The target is a DUF2505 domain-containing protein from Nocardiaceae.

Target sequence: MGRKFEFTEDFDVTLEQAHAALTDDGLWEKRKQDAGDRAEVSVTRRGDGGIEVTMSENVGAQVLPGVVQKVVRGGLTITRKDTWGPLENDRAGGTLEGGSTGLPSKVAGVFVLAPHGAGTRLTLNGTAEVKVPLVGGKIEGLIVDMIGKLVHTESKQAREYLAQQS

Starting binder sequence: SDEEELEKLKKKIEKLSDETIDKIAKAIKKLKKLGGKDPKIKKKIKDLVSGALILIRIRRNVNRQLRIMRRRARQ

This is the structural model for those sequences.
Amino acid sequence: MGRKFEFTEDFDVTLEQAHAALTDDGLWEKRKQDAGDRAEVSVTRRGDGGIEVTMSENVGAQVLPGVVQKVVRGGLTITRKDTWGPLENDRAGGTLEGGSTGLPSKVAGVFVLAPHGAGTRLTLNGTAEVKVPLVGGKIEGLIVDMIGKLVHTESKQAREYLAQQS
Amino acid sequence: SDEEELEKLKKKIEKLSDETIDKIAKAIKKLKKLGGKDPKIKKKIKDLVSGALILIRIRRNVNRQLRIMRRRARQ
């Protein structure tokens, strides 16, 4: 069934302001620049006012550990896909998916952005499942740790972006 | 600091992934000696190799976030 996770982040702005920042072209352009030449980032506007963001990175075969190098001659492609929907009913929803095609790992999560006090709360609920004998559970734990720090780091970037626009 | 916590996570992931890749390599060697042509053993080997690839993905993601954090700190 995989390992469940839940993370929260708070913003000192209204729901409308937080949603606008998280879906903003300027923020994603800055994130694209920060990713540099190592990753390809694609942002697509949806017809409903939401966004879909795809990130991919290729890791060459020569930099892989020897135990896998002879099996993965073309390298490894790492992917991530985020979505955000429109504001509806005093909230916004989104998704997180991560993995690599053909590997027995699945990361799936649901974002909720909703009012909390005078500000806004982001919640991520999801699962990380790794179907690998002996070590799958350990790998799942590392993925959850990584996701927690990723969400925190990206939320900090969004807060800084908001502060710069005021 | 967030950078110190991310660096701690990076070191934890590096240590645990190296130990796990070593365990994977030993398990693959043992499985090949038991019967490398057996379909059930072949599947276990394939899944173990996939585990090593997943660990590499995790390390790449953490290293990217640390690099971004350090770049932004200079701005």
């Amino acid at each position: 069934m995989g390992r469940k996770f839940e993370f929260t982040e708070d913003f000192d702005v209204t729901l409308e302001q937080a949603h606008a920042a998280l879906t903003d072209d300027g923020l994603w352009e800055k994130r694209k620049q920060d990713a540099g030449d190592r990753a390809e980032v694609s942002v697509t506007r949806r017809g409903d006012g939401g966004i879909e963001v795809t990130m991919s990175e290729n890791v060459g075969a020569q930099v892989l550990p020897g135990v896998v190098q002879k099996v993965v001659r073309g390298g490894l492609t790492i992917t991530r896909k985020d979505t955000w929907g429109p504001l509806e009913n005093d909230r916004a929803g989104g998704t997180l998916e991560g993995g690599s095609t053909g590997l027995p790992s699945k990361v799936a999560g649901v974002f909720v952005l909703a009012p909390h006090g005078a500000g806004t709360r982001l919640t991520l609920n999801g699962t990380a499942e790794v179907k690998v004998p002996l070590v799958g559970g350990k790998i799942e734990g590392l993925i959850v740790d990584m996701i927690g720090k990723l969400v925190h780091t990206e939320s900090k970037q969004a807060r800084e972006y908001l502060a710069q626009q005021s | 600091s967030d950078e110190e916590e991310l660096e701690k996570l990076k070191k934890k992931i590096e240590k645990l992934s190296d130990e796990t890749i070593d365990k994977i390599a030993k398990a693959i060697k043992k499985l090949k000696k038991l019967g490398g042509k057996d379909p059930k053993i072949k599947k276990k080997i394939k899944d173990l190799v996939s585990g090593a690839l997943i660990l590499i993905r995790i390390r790449r993601n953490v290293n990217r976030q640390l690099r971004i954090m350090r770049r932004r700190a200079r701005q």

Every structure and every effect described here comes from computational prediction, and none has been measured.

## Variant 1: R59Y

R59 sits on the binder's second helix and has no steady contact with the target. Carrying R59Y, the binder is predicted to bind less well than the starting design, which remains the parent sequence. The tyrosine finds no partner either, and binder R71 loses its hydrogen bond to the backbone of target D34. The local contacts do not explain the drop.

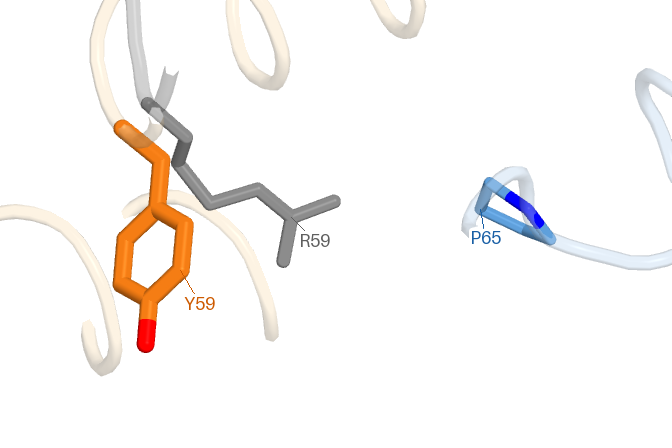
R59Y near target P65, with the old side chain in gray, the new one in orange and the target's residues in blue. Dashes in these pictures mark polar contacts in a single prediction; the text counts only contacts that most of the models share.

## Variant 2: S50I/R67W

On helix 2, S50 rests against target P104, and R67 lies against the like-charged target R38. The pair of edits is predicted to reduce affinity sharply and is dropped. I50 reaches target L103 and P104, but binder L53 and I54 lose contacts along target residues 103 to 105, and W67 holds nothing steadily. The branched isoleucine may crowd out its neighbors, though either edit could be responsible.

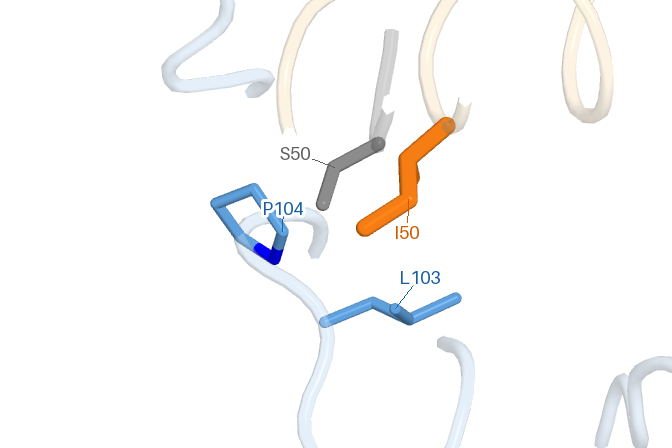
S50I beside target L103 and P104.

## Variant 3: K23W/L53F

K23, on helix 1, sits near the positive target K138, while L53, on helix 2, touches target V68, V72 and L103. In the prediction, the binder with K23W/L53F underperforms the parent sequence, so neither edit stays. W23 lies on target L134 and V135, and F53 meets target V59, L64, V72 and L76. Binder I54 and I56 lose target P104 and P65, respectively, so the added bulk may disturb the surrounding fit.

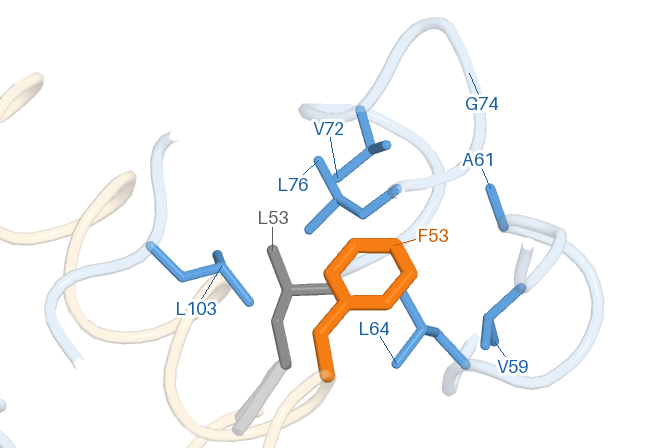
L53F among target V59, L64, V72, L76 and L103.

## Variant 4: V49A

V49, on helix 2, contacts target V68 and V71. With V49A, predicted binding improves over the parent sequence, and the edit is carried forward. Alanine keeps only V71, and binder L53 and I54 give up some contacts, but on helix 1, I21 gains target L64 and P65, and A25 gains P65. The smaller side chain probably lets both helices settle against this hydrophobic stretch.

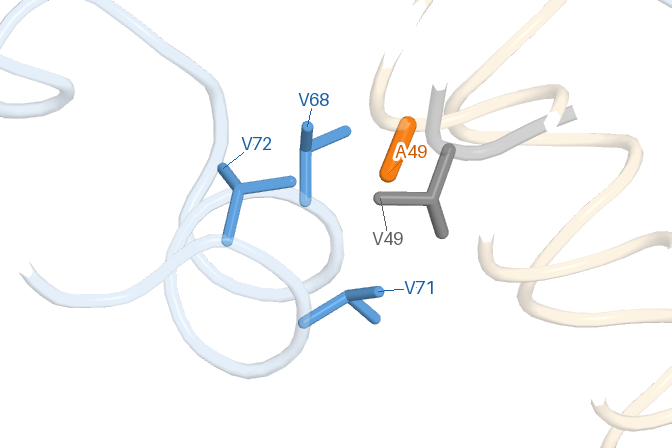
V49A with target V68, V71 and V72.

## Variant 5: S50G

This edit removes the helix 2 serine side chain that meets target P104. S50G is modelled as an affinity-neutral change and is not kept. Glycine only grazes target V72 and L103, which suggests that the serine's contact contributes little.

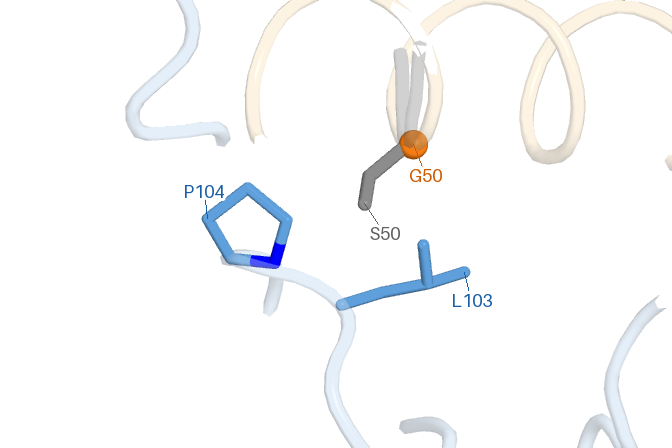
S50G next to target L103 and P104.

## Variant 6: A25Q/R72K

A25, on helix 1, touches target P65. R72, near the end of helix 2, forms a salt bridge with target D34 and lies against target Q157, close to K30. The binder with A25Q/R72K is predicted to fall short of the parent sequence, which stands. Q25 moves to target V67, and K72 pairs with target E160 instead of D34. Binder I21 loses target L64 and P65, and binder K29 loses V67. Looser helix 1 packing is a plausible cause, but the two edits cannot be separated.

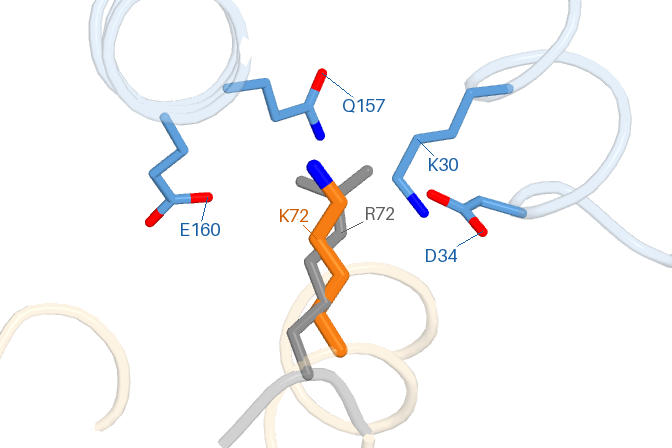
R72K with target K30, D34, Q157 and E160.

## Variant 7: I58Y/R72E

I58, midway along helix 2, nestles against target L142, I143 and M146, while R72 pairs with target D34. Carrying I58Y/R72E, the binder is impaired in predicted binding, and the parent sequence is retained. Y58 keeps I143 and M146 but loses L142. E72 forms a salt bridge with target K30, yet sits near the acidic target D34 and E160. Charge repulsion, a poorly fitting ring or both could account for the loss.

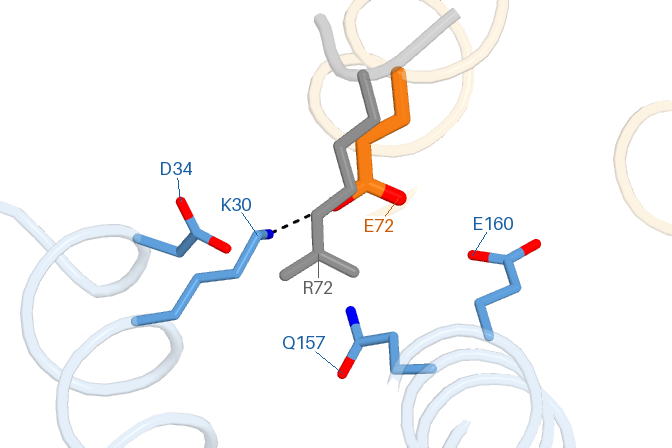
R72E amid target K30, D34, Q157 and E160.

## Variant 8: R64K

R64, on helix 2, pairs with target E57 in the starting design but has no steady partner in the current parent sequence. R64K is computed to be neutral for affinity and is not adopted. The lysine is equally unengaged, and swapping one free positive side chain for another probably matters little.

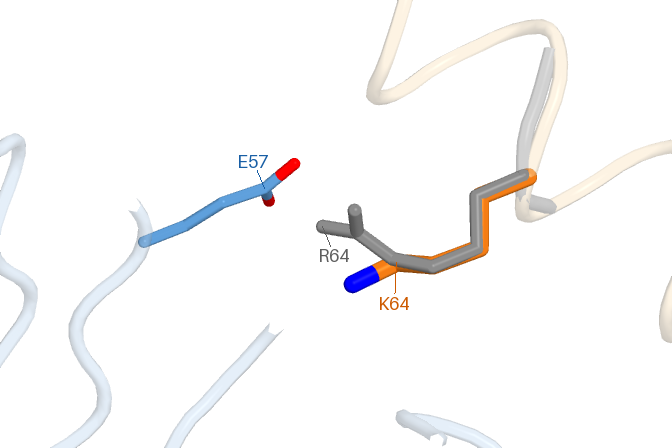
R64K near target E57.

## Variant 9: I68K/R71K

Both helix 2 residues face target D34, I68 through packing and R71 through a salt bridge. The binder with I68K/R71K matches the parent sequence in predicted binding, and the edits are left behind. K68 still lies against D34, while K71 has no lasting contact. The R71 salt bridge therefore seems dispensable, as ion pairs competing with water often are.

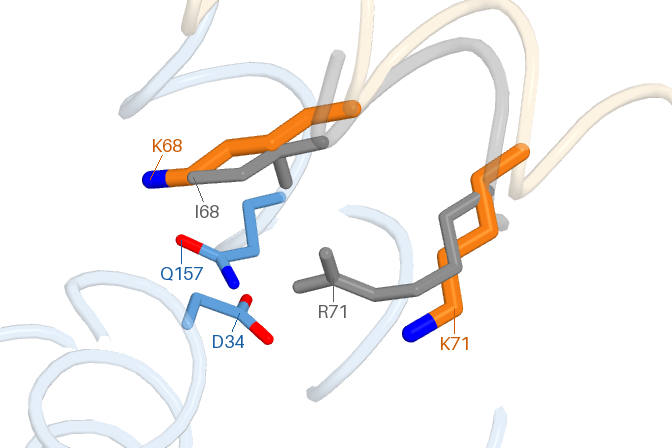
I68K and R71K with target D34 and Q157.

## Variant 10: A25D/R71Y

Binder A25 rests on target P65, and binder R71 pairs with target D34. With A25D/R71Y, binding is expected to be weaker than for the parent sequence, so both edits are discarded. D25 only brushes target V67, and Y71 finds no steady partner. Binder I21 and A52 lose target L64, and binder K29 loses V67. A short carboxylate may be hard to accommodate beside this nonpolar patch, although the tyrosine could contribute too.

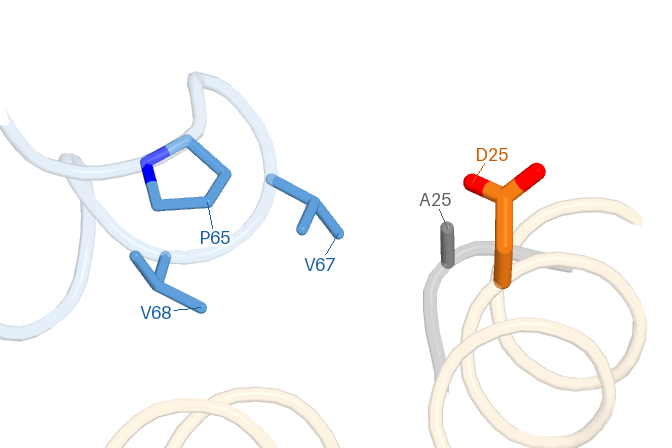
A25D beside target P65, V67 and V68.

## Variant 11: L16E

L16, on helix 1, leans on target L142. L16E is predicted to enhance affinity and joins V49A in the parent sequence. The glutamate keeps the L142 contact, lies along target K138 and forms a salt bridge with it. Binder K23 is also no longer close to that like charge. The likely advantage is that glutamate's methylenes preserve the packing while its carboxylate complements the lysine.

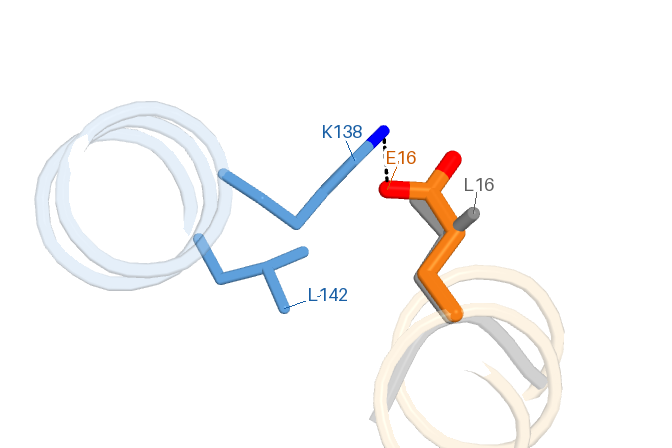
L16E with target K138 and L142.

## Variant 12: R57F/R72L

On helix 2, binder R57 lies against the nonpolar target V59 and I78. Binder R72 pairs with target D34 and E160 and touches Q157, but also sits near target K30. The binder with R57F/R72L is predicted to outbind the parent sequence, and both edits are carried forward.

F57 keeps V59 and I78 and adds target E57 and M146. L72 trades its salt bridges for packing along target K156, Q157 and E160. Between them, binder Q65 gains hydrogen bonds to the backbone of target M146 and L150. Phenylalanine plausibly spares the cost of placing a charge in a greasy site, and leucine may relieve repulsion from K30, but neither edit is tested alone.

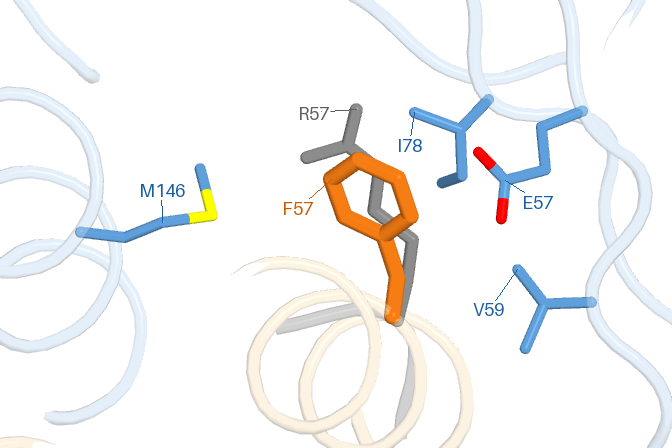
Binder R57F among target E57, V59, I78 and M146.

## Variant 13: S50M/N61L

On helix 2, S50 now touches target L103, and N61 touches target M146. Carrying S50M/N61L, the binder is essentially unchanged in predicted binding, and the parent sequence stays. M50 spreads across target L76, L103 and P104, and L61 keeps M146. However, binder F57 loses M146, and binder Q65 loses hydrogen bonds to target M146 and T153, so gains and losses may cancel.

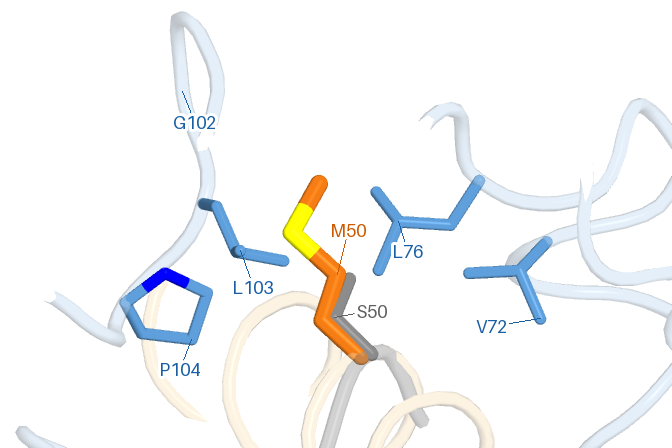
S50M with target V72, L76, L103 and P104.

## Variant 14: A25E/M69V

A25, on helix 1, meets target P65, and M69, on helix 2, lies across target T153 and K156. The variant is modelled as affinity-neutral and is not taken up. E25 keeps P65 and adds target V68, while binder I24 and I28 gain contacts with target V68 and V67. The shorter V69 hardly reaches the methionine's partners. Extra helix 1 packing may offset that loss, or both edits may simply matter little.

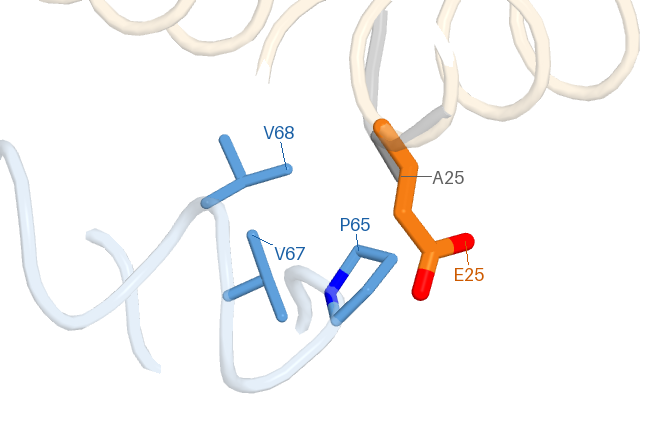
A25E alongside target P65, V67 and V68.

## Variant 15: R60H/R64V

Both helix 2 arginines now form salt bridges with target E57. R60 also hydrogen bonds to the backbone of target N58 and lies against target R38, while R64 touches target D34 and A35. The binder with R60H/R64V is predicted to match the parent sequence, which is kept. H60 hydrogen bonds to R38, and V64 only skims D34 and A35. Both salt bridges vanish, perhaps balanced by the removal of a positive charge next to R38.

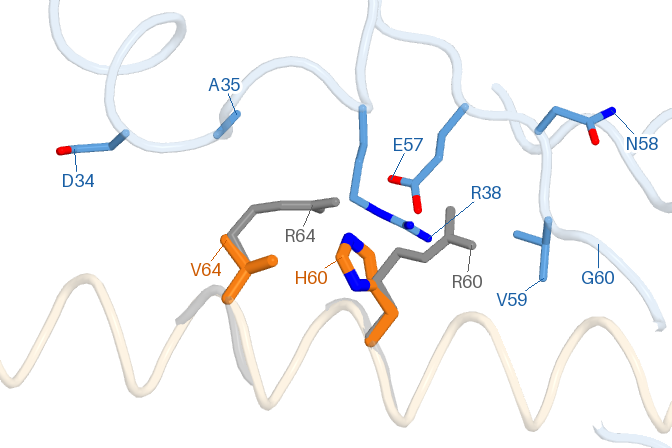
R60H and R64V with target D34, A35, R38, E57 and N58.

## Variant 16: I68Y

I68, late in helix 2, contacts target D34, T153 and Q157. With I68Y, computed binding is about the same as for the parent sequence, and isoleucine stays. The tyrosine keeps T153 and Q157 but not D34, and binder L72 loses Q157. The site seems roomy enough to accept a ring without benefiting from it.

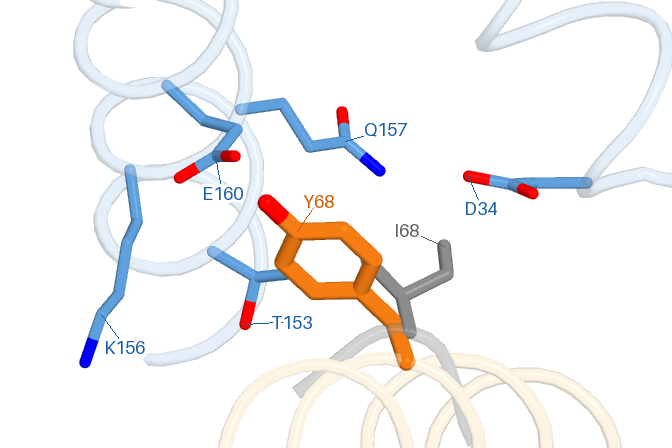
I68Y near target D34, T153 and Q157.

## Variant 17: I13V/R60Q

I13, on helix 1, makes only glancing contact with target L142, while R60, on helix 2, engages target R38, E57 and N58. I13V/R60Q is a neutral change in predicted affinity and is not retained. V13 remains just as peripheral, and Q60 hydrogen bonds to E57 in place of the salt bridge. This again suggests that binder position 60 does not need a charge.

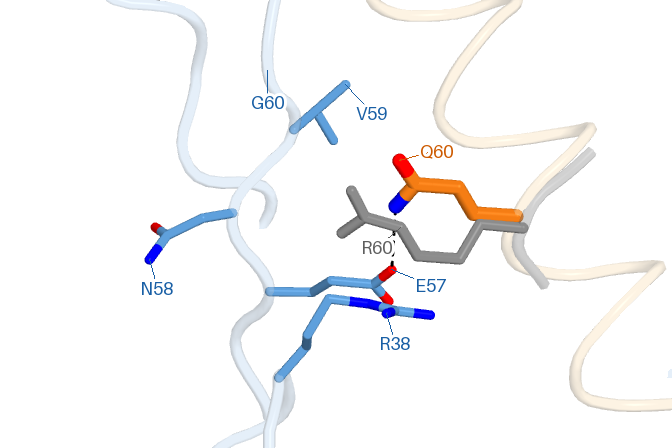
R60Q with target R38, E57 and N58.

## The final design

The best design carries L16E/V49A/R57F/R72L. It is predicted to bind far better than the starting design, and its interface is modelled with confidence.

Final binder sequence: SDEEELEKLKKKIEKESDETIDKIAKAIKKLKKLGGKDPKIKKKIKDLASGALILIFIRRNVNRQLRIMRRLARQ

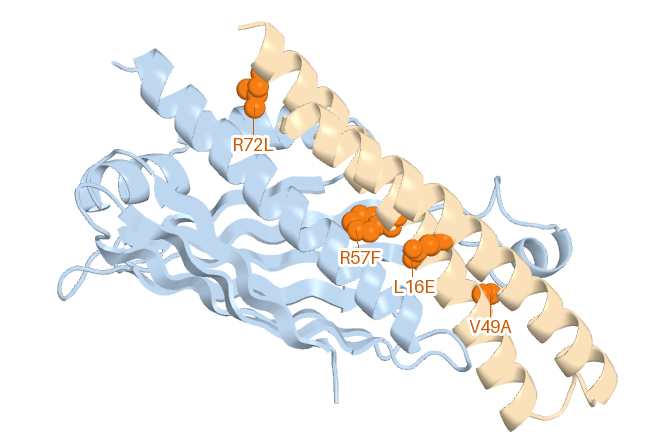
The final complex, with the target in pale blue, the binder in pale orange and the side chains changed by L16E/V49A/R57F/R72L as orange spheres.

## What this target wants from a binder

The predictions favor a hydrophobic core on binder helix 2. L53, I56 and F57 cover the target surface around V59, L64, L76 and I78, while I54, L55 and I58 meet the patch formed by target L103, I139, I143 and M146. Alanine is preferred to valine at binder position 49, apparently because it lets I21 and A25 close onto target L64 and P65. Phenylalanine at 57 and leucine at 72 are favored as a pair over arginines, with binder Q65 hydrogen bonding to the target helix between them.

On helix 1, the predictions favor glutamate at 16, which complements target K138 while still touching L142. Binder D2, E5 and K12 also pair with target K156, K149 and D145, though no variant tests them. The salt bridges from binder positions 60, 64 and 71 appear replaceable, and position 68 accepts varied side chains.

The changes to avoid, on these predictions, are tyrosine at 59 and the combinations that put isoleucine at 50, phenylalanine at 53 or tyrosine at 58, although their partner edits may share the blame. The same caution applies to glutamine or aspartate at 25, both of which accompany a loss of packing on target P65, whereas glutamate preserves that contact and is tolerated. Throughout, a side chain's own new contacts seem to help only when the packing around it holds up overall.